The target is an N-acetyltransferase from Alteribacter, or possibly one domain of it. The site spans a helix bearing histidine and leucine, a tyrosine-rich stretch of strands, and loops with both charged and oily residues. The binder is a 65-residue helical minibinder.

Target sequence: MYKKNLEKLEHLKAALENNRYYQQPVIHHTAKKEPVLLSVFTSSHSTVFYLFTLTGKDYYQRHQMTVRIRGNTLYIIKMEFLNDDQYRKGYGCLLLEIAEEYAREYEIKKIVSHFSSEDIHNYNRNVAFYKKNDFSVYGLEAVKKIKIHKGNGSAEVKNPASVSMMEESKEIKEVPAD

Starting binder: MTEAERRAIVRAAVGPPEKFDLAEQLERFFLVVGALEERLGPFDQATLSRLQRAFYEEYQRRKRQ

Backbone model:
Amino acid sequence: MYKKNLEKLEHLKAALENNRYYQQPVIHHTAKKEPVLLSVFTSSHSTVFYLFTLTGKDYYQRHQMTVRIRGNTLYIIKMEFLNDDQYRKGYGCLLLEIAEEYAREYEIKKIVSHFSSEDIHNYNRNVAFYKKNDFSVYGLEAVKKIKIHKGNGSAEVKNPASVSMMEESKEIKEVPAD
Amino acid sequence: MTEAERRAIVRAAVGPPEKFDLAEQLERFFLVVGALEERLGPFDQATLSRLQRAFYEEYQRRKRQ
């Protein structure tokens, strides 16, 4: 099952390699070791992260997170919180990790998401989800401040706020030999 | 999205019989989807799943011809 699912994702990755609407296709793994395919589409107005997953024997399921940068803030404009089963698979957590990596790449100081209050069950789920991922939640707003590491005190590093985890080999270690 | 619109999208994505390599047809499918979503906004999961199912069914139907 894992090997067959990985083969299907590699097939999709190959199909998307030159697609301008699904850029930079790359296989990730969730915290539960499920292989998934990430791609991105950047337009003049926003960036959409697509996460492709497999559901049983059928077809690719696609999850999405739309973000927009304004000033030093990354806004999560849309993230579909799927049913309880998909939520428990770690897809949302992976997307928030990707948002943080993206924010660090652009030297963003914080991530902000506004979510709906039309349904008390969905509200409580969203609050728990964002708090689990180290966001502070105030009413309908979730905020995570991006901690900026000083590179060092050397004269070479004029703006230590630009030092990010993505410049380290950590990303290489996050792509396991699978 | 209506059934007729779904069929039109699938017909645009599935090419002539001499090109029934599934990977190539998937590439065409996602190019068509991407172009539509750029104009209309991303489809929700249910819509995408229905499109994918219709695409695969049409691909199989033409492959048998």
């Amino acid at each position: 099952m894992y090997k067959k699912n990985l083969e299907k994702l590699e097939h999709l990755k190959a199909a998307l390699e030159n697609n301008r609407y699904y850029q930079q296709p790359v296989i990730h793994h969730t915290a539960k070791k499920e292989p998934v395919l990430l791609s991105v589409f950047t337009s003049s107005h926003s960036t959409v992260f697509y996460l492709f997953t497999l559901t049983g024997k059928d077809y690719y399921q696609r999850h999405q997170m739309t973000v927009r940068i304004r000033g030093n803030t990354l806004y999560i404009i849309k993230m579909e919180f799927l049913n309880d089963d998909q939520y428990r698979k770690g897809y949302g957590c992976l997307l928030l990790e990707i948002a943080e990596e993206y924010a660090r790449e652009y030297e963003i100081k914080k991530i902000v998401s506004h979510f709906s209050s039309e349904d008390i069950h969905n509200y409580n789920r969203n609050v728990a989800f964002y708090k689990k991922n180290d966001f502070s939640v105030y009413g309908l707003e979730a905020v995570k401040k991006i901690k900026i590491h000083k590179g060092n005190g050397s004269a070479e590093v004029k703006n230590p706020a630009s030092v990010s985890m993505m410049e380290e080999s950590k990303e290489i270690k996050e792509v396991p030999a699978d | 999205m209506t059934e007729a619109e779904r069929r039109a999208i699938v017909r645009a994505a599935v090419g002539p019989p001499e090109k029934f390599d599934l990977a190539e047809q998937l590439e065409r499918f996602f190019l068509v989807v991407g172009a539509l979503e750029e104009r209309l906004g991303p489809f929700d999961q249910a819509t995408l799943s229905r499109l994918q199912r219709a695409f695969y069914e049409e691909y199989q139907r033409r492959k048998r011809q």

All structures and outcomes here are computed rather than measured, so they may be mistaken. Each candidate is compared with the parent, the best design so far. The first parent has no reliably modelled position on the target.

The first candidate puts tyrosine in place of the binder's loop residue Phe43, which has no dependable contacts. Does it bind better or worse than the parent?

Result: Worse, by prediction. The binder still finds no settled position, so contacts cannot explain the drop.

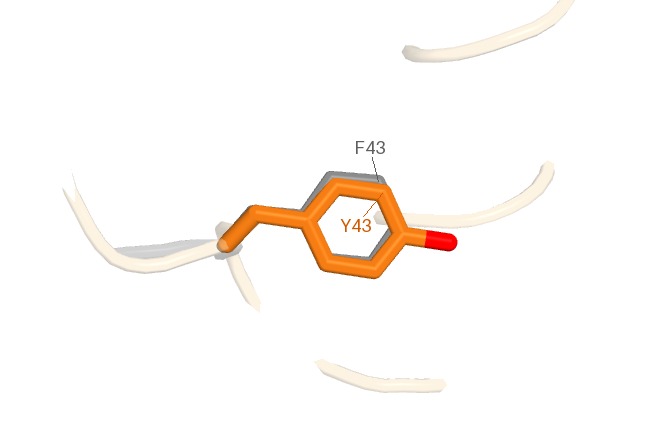
Tyrosine in place of Phe43, with the old binder overlaid on the new pose and no target residue near enough to draw; close-ups show old side chains gray, new ones orange and target residues blue. Dashes in these pictures mark polar contacts in a single prediction; the text goes by what most predictions agree on, which may be fewer bonds.

Suppose we swap in aspartate for Glu37 on the binder's second helix and arginine for Leu48 on its third, neither of which has a known partner. Is that an upgrade?

Result: No, a predicted downgrade. The placement stays uncertain, and neither substitution can be singled out.

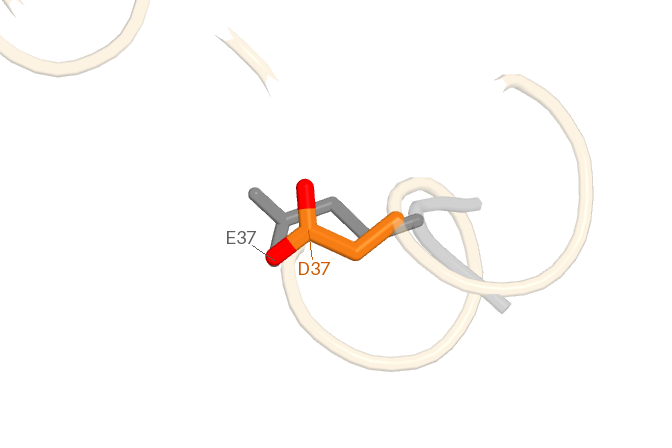
Aspartate in place of Glu37, with the old binder overlaid on the new pose and no target residue near enough to draw.

Glu27 on the second helix and Pro42 in the following loop also lack defined contacts. Would you expect arginine in place of Glu27 and threonine in place of Pro42 to help?

Result: Yes, they are predicted to help greatly, and this becomes the parent. The binder now docks convincingly. Arg27 rests on the target's Ala15 and hydrogen-bonds to its Glu17 backbone, while Thr42 grazes target Arg62 and Gln64. Replacing proline frees a backbone NH and may let the loop settle, but the pair shares the credit.

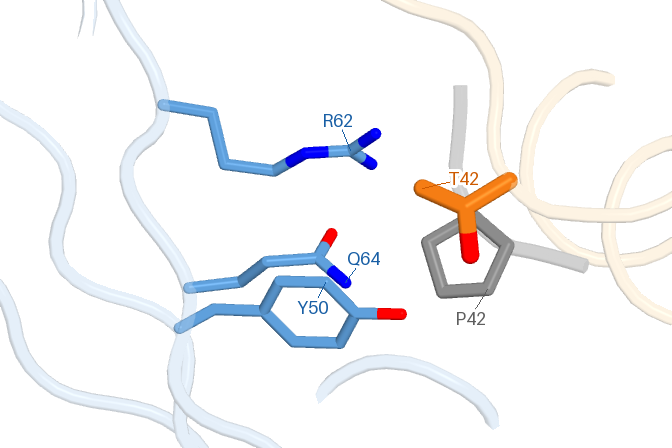
Threonine in place of Pro42, with target Tyr50, Arg62 and Gln64.

On the third helix, Gln52 lies against the target's Tyr59 and Tyr60 and hydrogen-bonds to the Tyr60 backbone. The binder's Tyr56 also leans on Tyr59. With alanine in place of Gln52 and proline in place of Tyr56, would the binder lose grip?

Result: Yes, its modelled grip loosens sharply, and the docking becomes unreliable. Alanine cannot make that side-chain hydrogen bond, and proline tends to break helices, so either could be responsible.

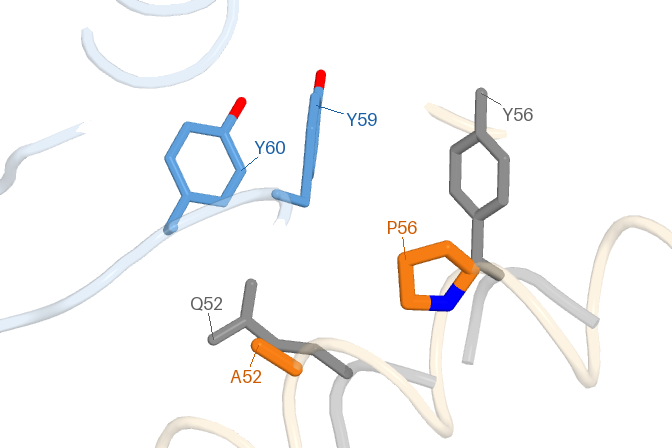
Alanine in place of Gln52 and proline in place of Tyr56, with target Tyr59 and Tyr60.

The binder's Ala35 touches target Tyr21, while its Glu37 hydrogen-bonds to target Tyr22 and forms a salt bridge with Arg62. Is binding preserved with asparagine in place of Ala35 and methionine in place of Glu37?

Result: No, predicted binding is much reduced, and no clear placement survives. Methionine gives up the salt bridge, a plausible cause, though asparagine's poor fit in helices could contribute.

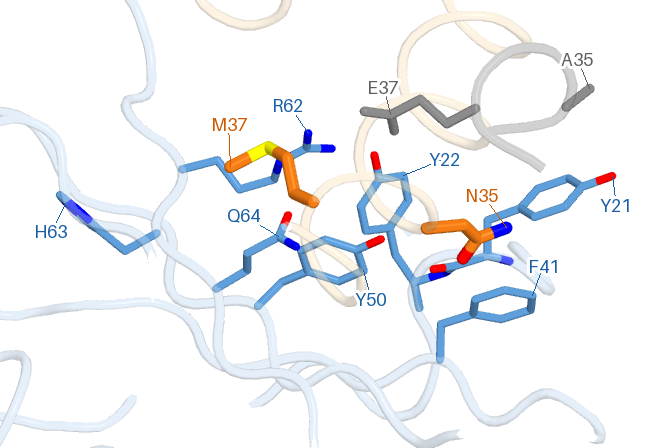
Methionine in place of Glu37 and asparagine in place of Ala35, overlaid on the earlier pose near target Tyr21, Tyr22 and Arg62.

Next come glutamine in place of Leu48, which lies against target Arg62, and isoleucine in place of Tyr56, the neighbor of target Tyr59. Should this candidate bind worse than the parent?

Result: No, it is predicted to bind better, and both substitutions carry forward. Gln48 keeps the contact with Arg62 and adds a hydrogen bond, which leucine's side chain cannot offer. Ile56 has no lasting partner, and the binder's Phe30 gains contact with target Ala15 and Tyr60. The new bond may explain the gain, but it is not tested alone.

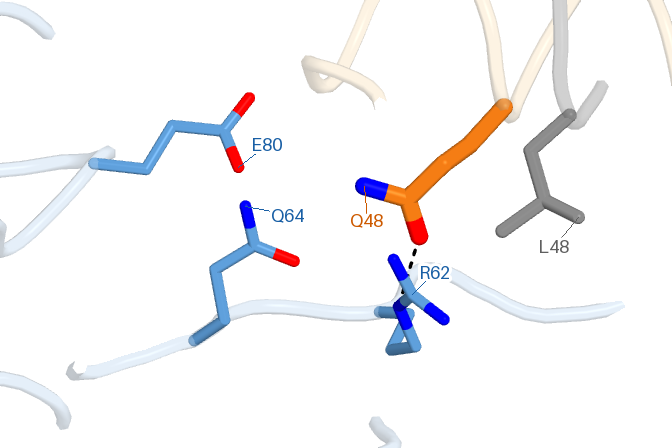
Glutamine in place of Leu48, with target Arg62, Gln64 and Glu80.

In this parent, Arg27 only brushes target Ala15 and Glu17, and Gly34, on the same helix, only brushes target Tyr21 and Tyr22. Is binding better or worse with glutamine in place of Arg27 and alanine in place of Gly34?

Result: Neither; the prediction is about the same, so the parent stays. The binder shifts, with Gln27 meeting target Leu12 and Ala34 meeting both tyrosines. Its Phe30 leaves the target helix for Tyr22 and Arg62, so gains and losses may cancel.

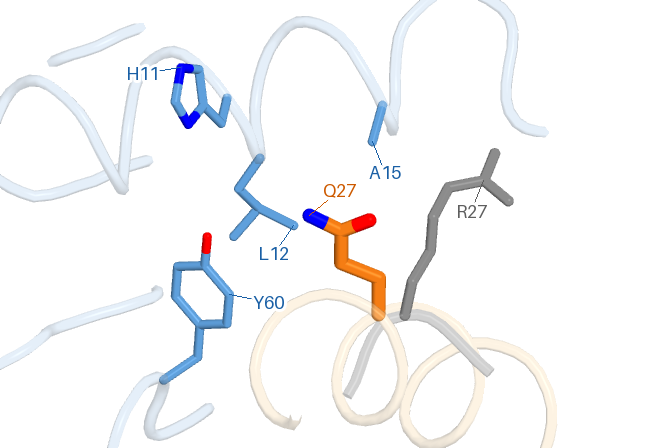
Glutamine in place of Arg27, with the old binder overlaid on the new pose, near target His11, Leu12, Ala15 and Tyr60.

Ser49, on the third helix, hydrogen-bonds to target Asp58. Would arginine in its place be an upgrade?

Result: No, the prediction is more of a wash, and serine stays. Arg49 forms a salt bridge with Asp58, but the binder's Thr42 loses a hydrogen bond to target Gln64. Trading one polar link to Asp58 for another may add little.

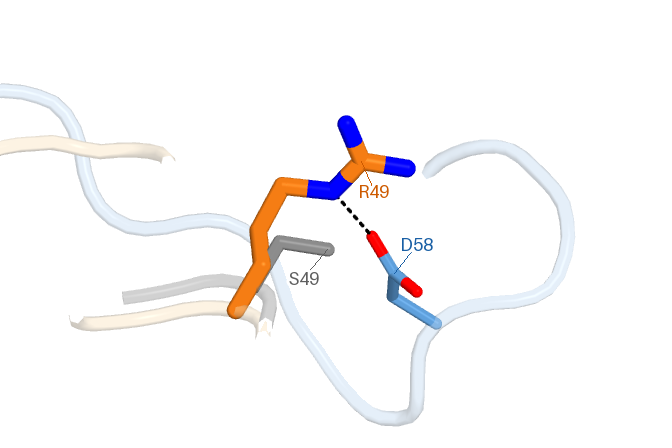
Arginine in place of Ser49, with target Asp58.

Arg27 still just skims target Ala15 and Glu17. Would you expect glutamate in its place to help the binder engage?

Result: Yes, it is predicted to help, giving a new parent. The binder shifts, and Glu27 nestles against target His11 and Leu12, hydrogen-bonding to His11 and the Leu12 backbone. A carboxylate seems to suit this spot, which also has target Lys8 nearby. The binder's Leu22 and Ala23 reach target Asp58, though its Asp21 comes close to that like charge. Glutamate is the starting residue, so its value apparently depends on the substitutions made since.

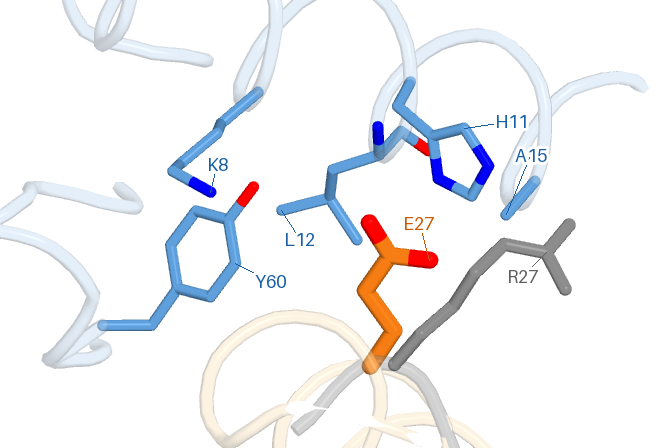
Glutamate in place of Arg27, with the old binder overlaid on the new pose, near target Lys8, His11 and Leu12.

Gln52 still hydrogen-bonds to the target's Tyr60 backbone. With tryptophan in place of Gln52, would the binder lose grip?

Result: Yes, its predicted grip loosens greatly. Trp52 lies against target Tyr59 and Tyr60, but the hydrogen bond disappears and the binder shifts, losing its contacts around Asp58. Aromatic bulk appears to be a poor replacement for a well-placed amide.

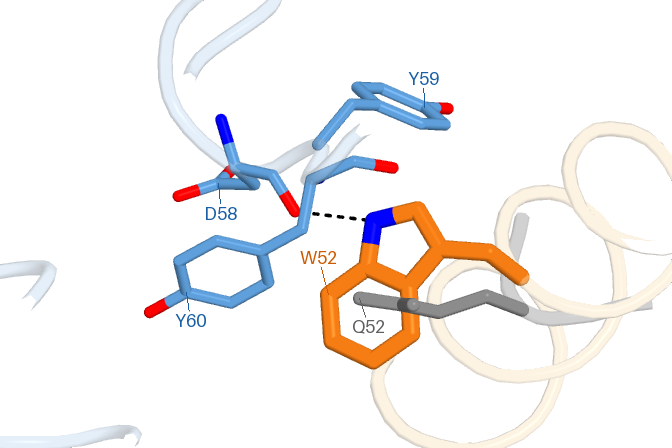
Tryptophan in place of Gln52, with the old binder overlaid on the new pose, near target Asp58, Tyr59 and Tyr60.

Is binding preserved with alanine in place of Gly34, which skims target Tyr21 and Tyr22, and phenylalanine in place of Gln52, the partner of the Tyr60 backbone?

Result: No, it falls steeply in the prediction, leaving no trustworthy docking. Ala34 was tolerated in an earlier pair, while every replacement of Gln52 accompanies a large loss, so the missing amide is the likelier cause.

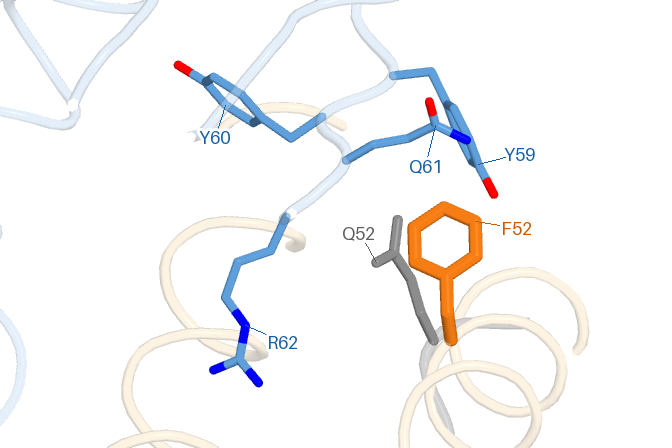
Phenylalanine in place of Gln52, overlaid on the earlier pose near target Tyr59, Tyr60, Gln61 and Arg62.

Now take phenylalanine in place of Glu27, which hydrogen-bonds to target His11 and Leu12, and serine in place of the loop's Asp44, which grazes target Gln64 and Lys78. Should this candidate bind worse?

Result: Yes, it is predicted to be worse than the parent. Phe27 touches target His11, Leu12 and Tyr60 but makes no hydrogen bonds, and Ser44 remains marginal, near Gln64 and Glu80. The lost bonds are a reasonable suspect, though the pair leaves that open.

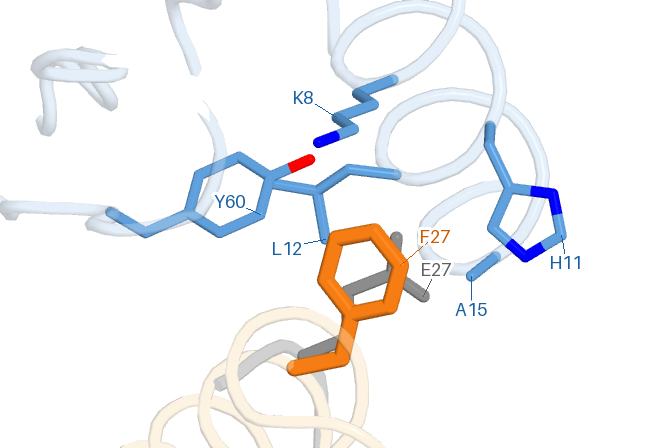
Phenylalanine in place of Glu27, with target His11, Leu12 and Tyr60.

In the current pose, Ser49 has left target Asp58 and only just reaches Leu82. Does arginine in place of Ser49 now bind better or worse?

Result: Better; predicted binding improves, and this becomes the parent. Arg49 lies along Leu82 and hydrogen-bonds to its backbone. The binder's Gln48 also gains contact with Leu82, and its Thr42 with target Tyr50. Arginine's reach probably pays here because it adds a link where serine offered almost nothing, whereas earlier it replaced one.

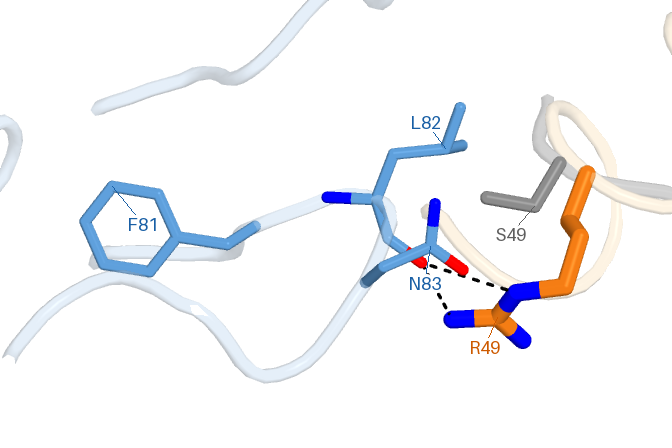
Arginine in place of Ser49, with target Phe81, Leu82 and Asn83.

The binder's Phe30 sits among target Tyr22, Phe52, Tyr60 and Arg62, with a backbone hydrogen bond to Tyr22, and Gly34 lightly touches Tyr21 and Tyr22. Would tryptophan in place of Phe30 and phenylalanine in place of Gly34 be an upgrade?

Result: No, a large predicted downgrade. Trp30 keeps only Tyr60, now bonding to its backbone, while Phe34 meets target Leu12, Leu16, Tyr22 and Phe52. The binder's Leu22 and Leu26 lose contacts with Asp58 and Tyr60, respectively. The larger rings may crowd the helix out of its seat, though neither is tested alone.

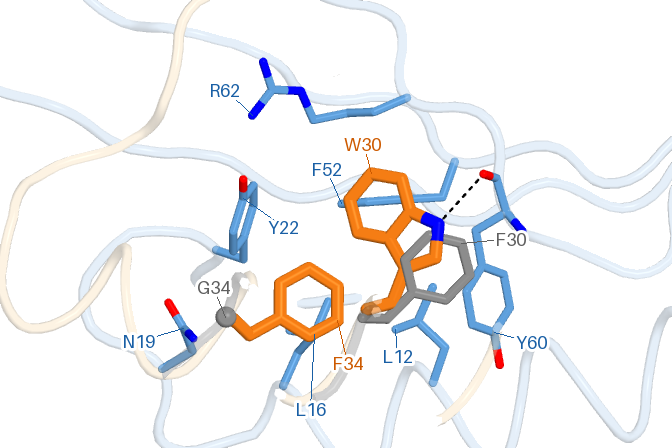
Tryptophan in place of Phe30 and phenylalanine in place of Gly34, with the old binder overlaid on the new pose, near target Leu16, Tyr22, Phe52 and Tyr60.

Glu27 retains its hydrogen bonds to target His11 and Leu12. Would you expect phenylalanine in place of Glu27, on its own, to help?

Result: No, it is predicted to hinder engagement severely. Phe27 rests on Leu12 and Ala15 without those bonds, and the binder's Thr42 and Gln48 lose their packing against target Tyr50 and Leu82. This isolates the substitution and suggests that oily contact cannot replace glutamate's polar hold.

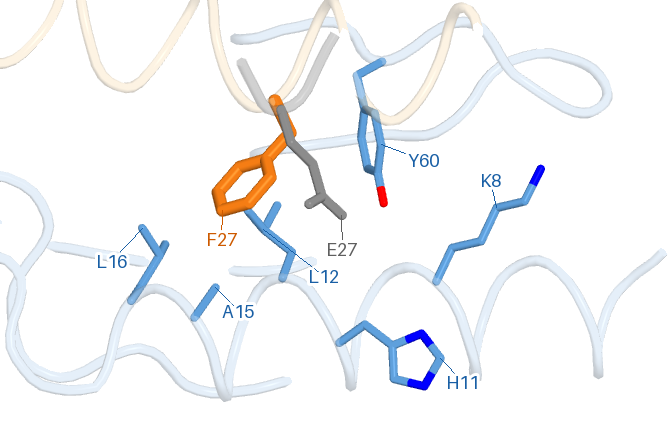
Phenylalanine in place of Glu27, with target His11, Leu12, Ala15 and Leu16.

The best design carries Thr42, Gln48, Arg49 and Ile56, with Glu27 restored. It has a confidently modelled interface and is predicted to bind far better than the start.

Final binder: MTEAERRAIVRAAVGPPEKFDLAEQLERFFLVVGALEERLGTFDQATQRRLQRAFIEEYQRRKRQ

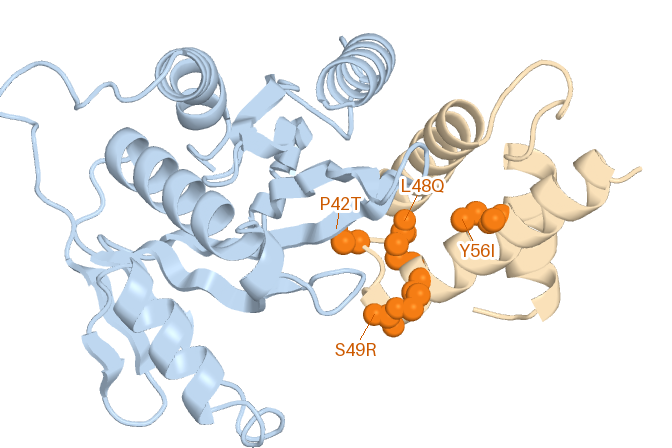
The final complex, with the target pale blue, the binder pale orange and side chains that differ from the start as orange spheres.

For this target, the predictions favor polar anchors around a snug aromatic center. The clearest preferences are glutamate at binder position 27 for target His11 and Leu12, glutamine at 52 for the Tyr60 backbone, and, in this pose, arginine at 49 for Leu82. Between the anchors, the binder's Phe30 fits among target Tyr22, Phe52, Tyr60 and Arg62, while its Leu22, Ala23, Leu26 and Ile56 cover the stretch from Asp58 to Tyr60.

With less direct evidence, the models favor acids at binder positions 37 and 38, where glutamates pair with target Arg62 and Arg20. They also favor threonine at 42, bonding to target Tyr21 and Tyr50, and glutamines at 45 and 48 beside Leu82. They argue against aromatic rings at 27 or 52, enlarging 30 and 34 together, and, more tentatively, proline within the third helix.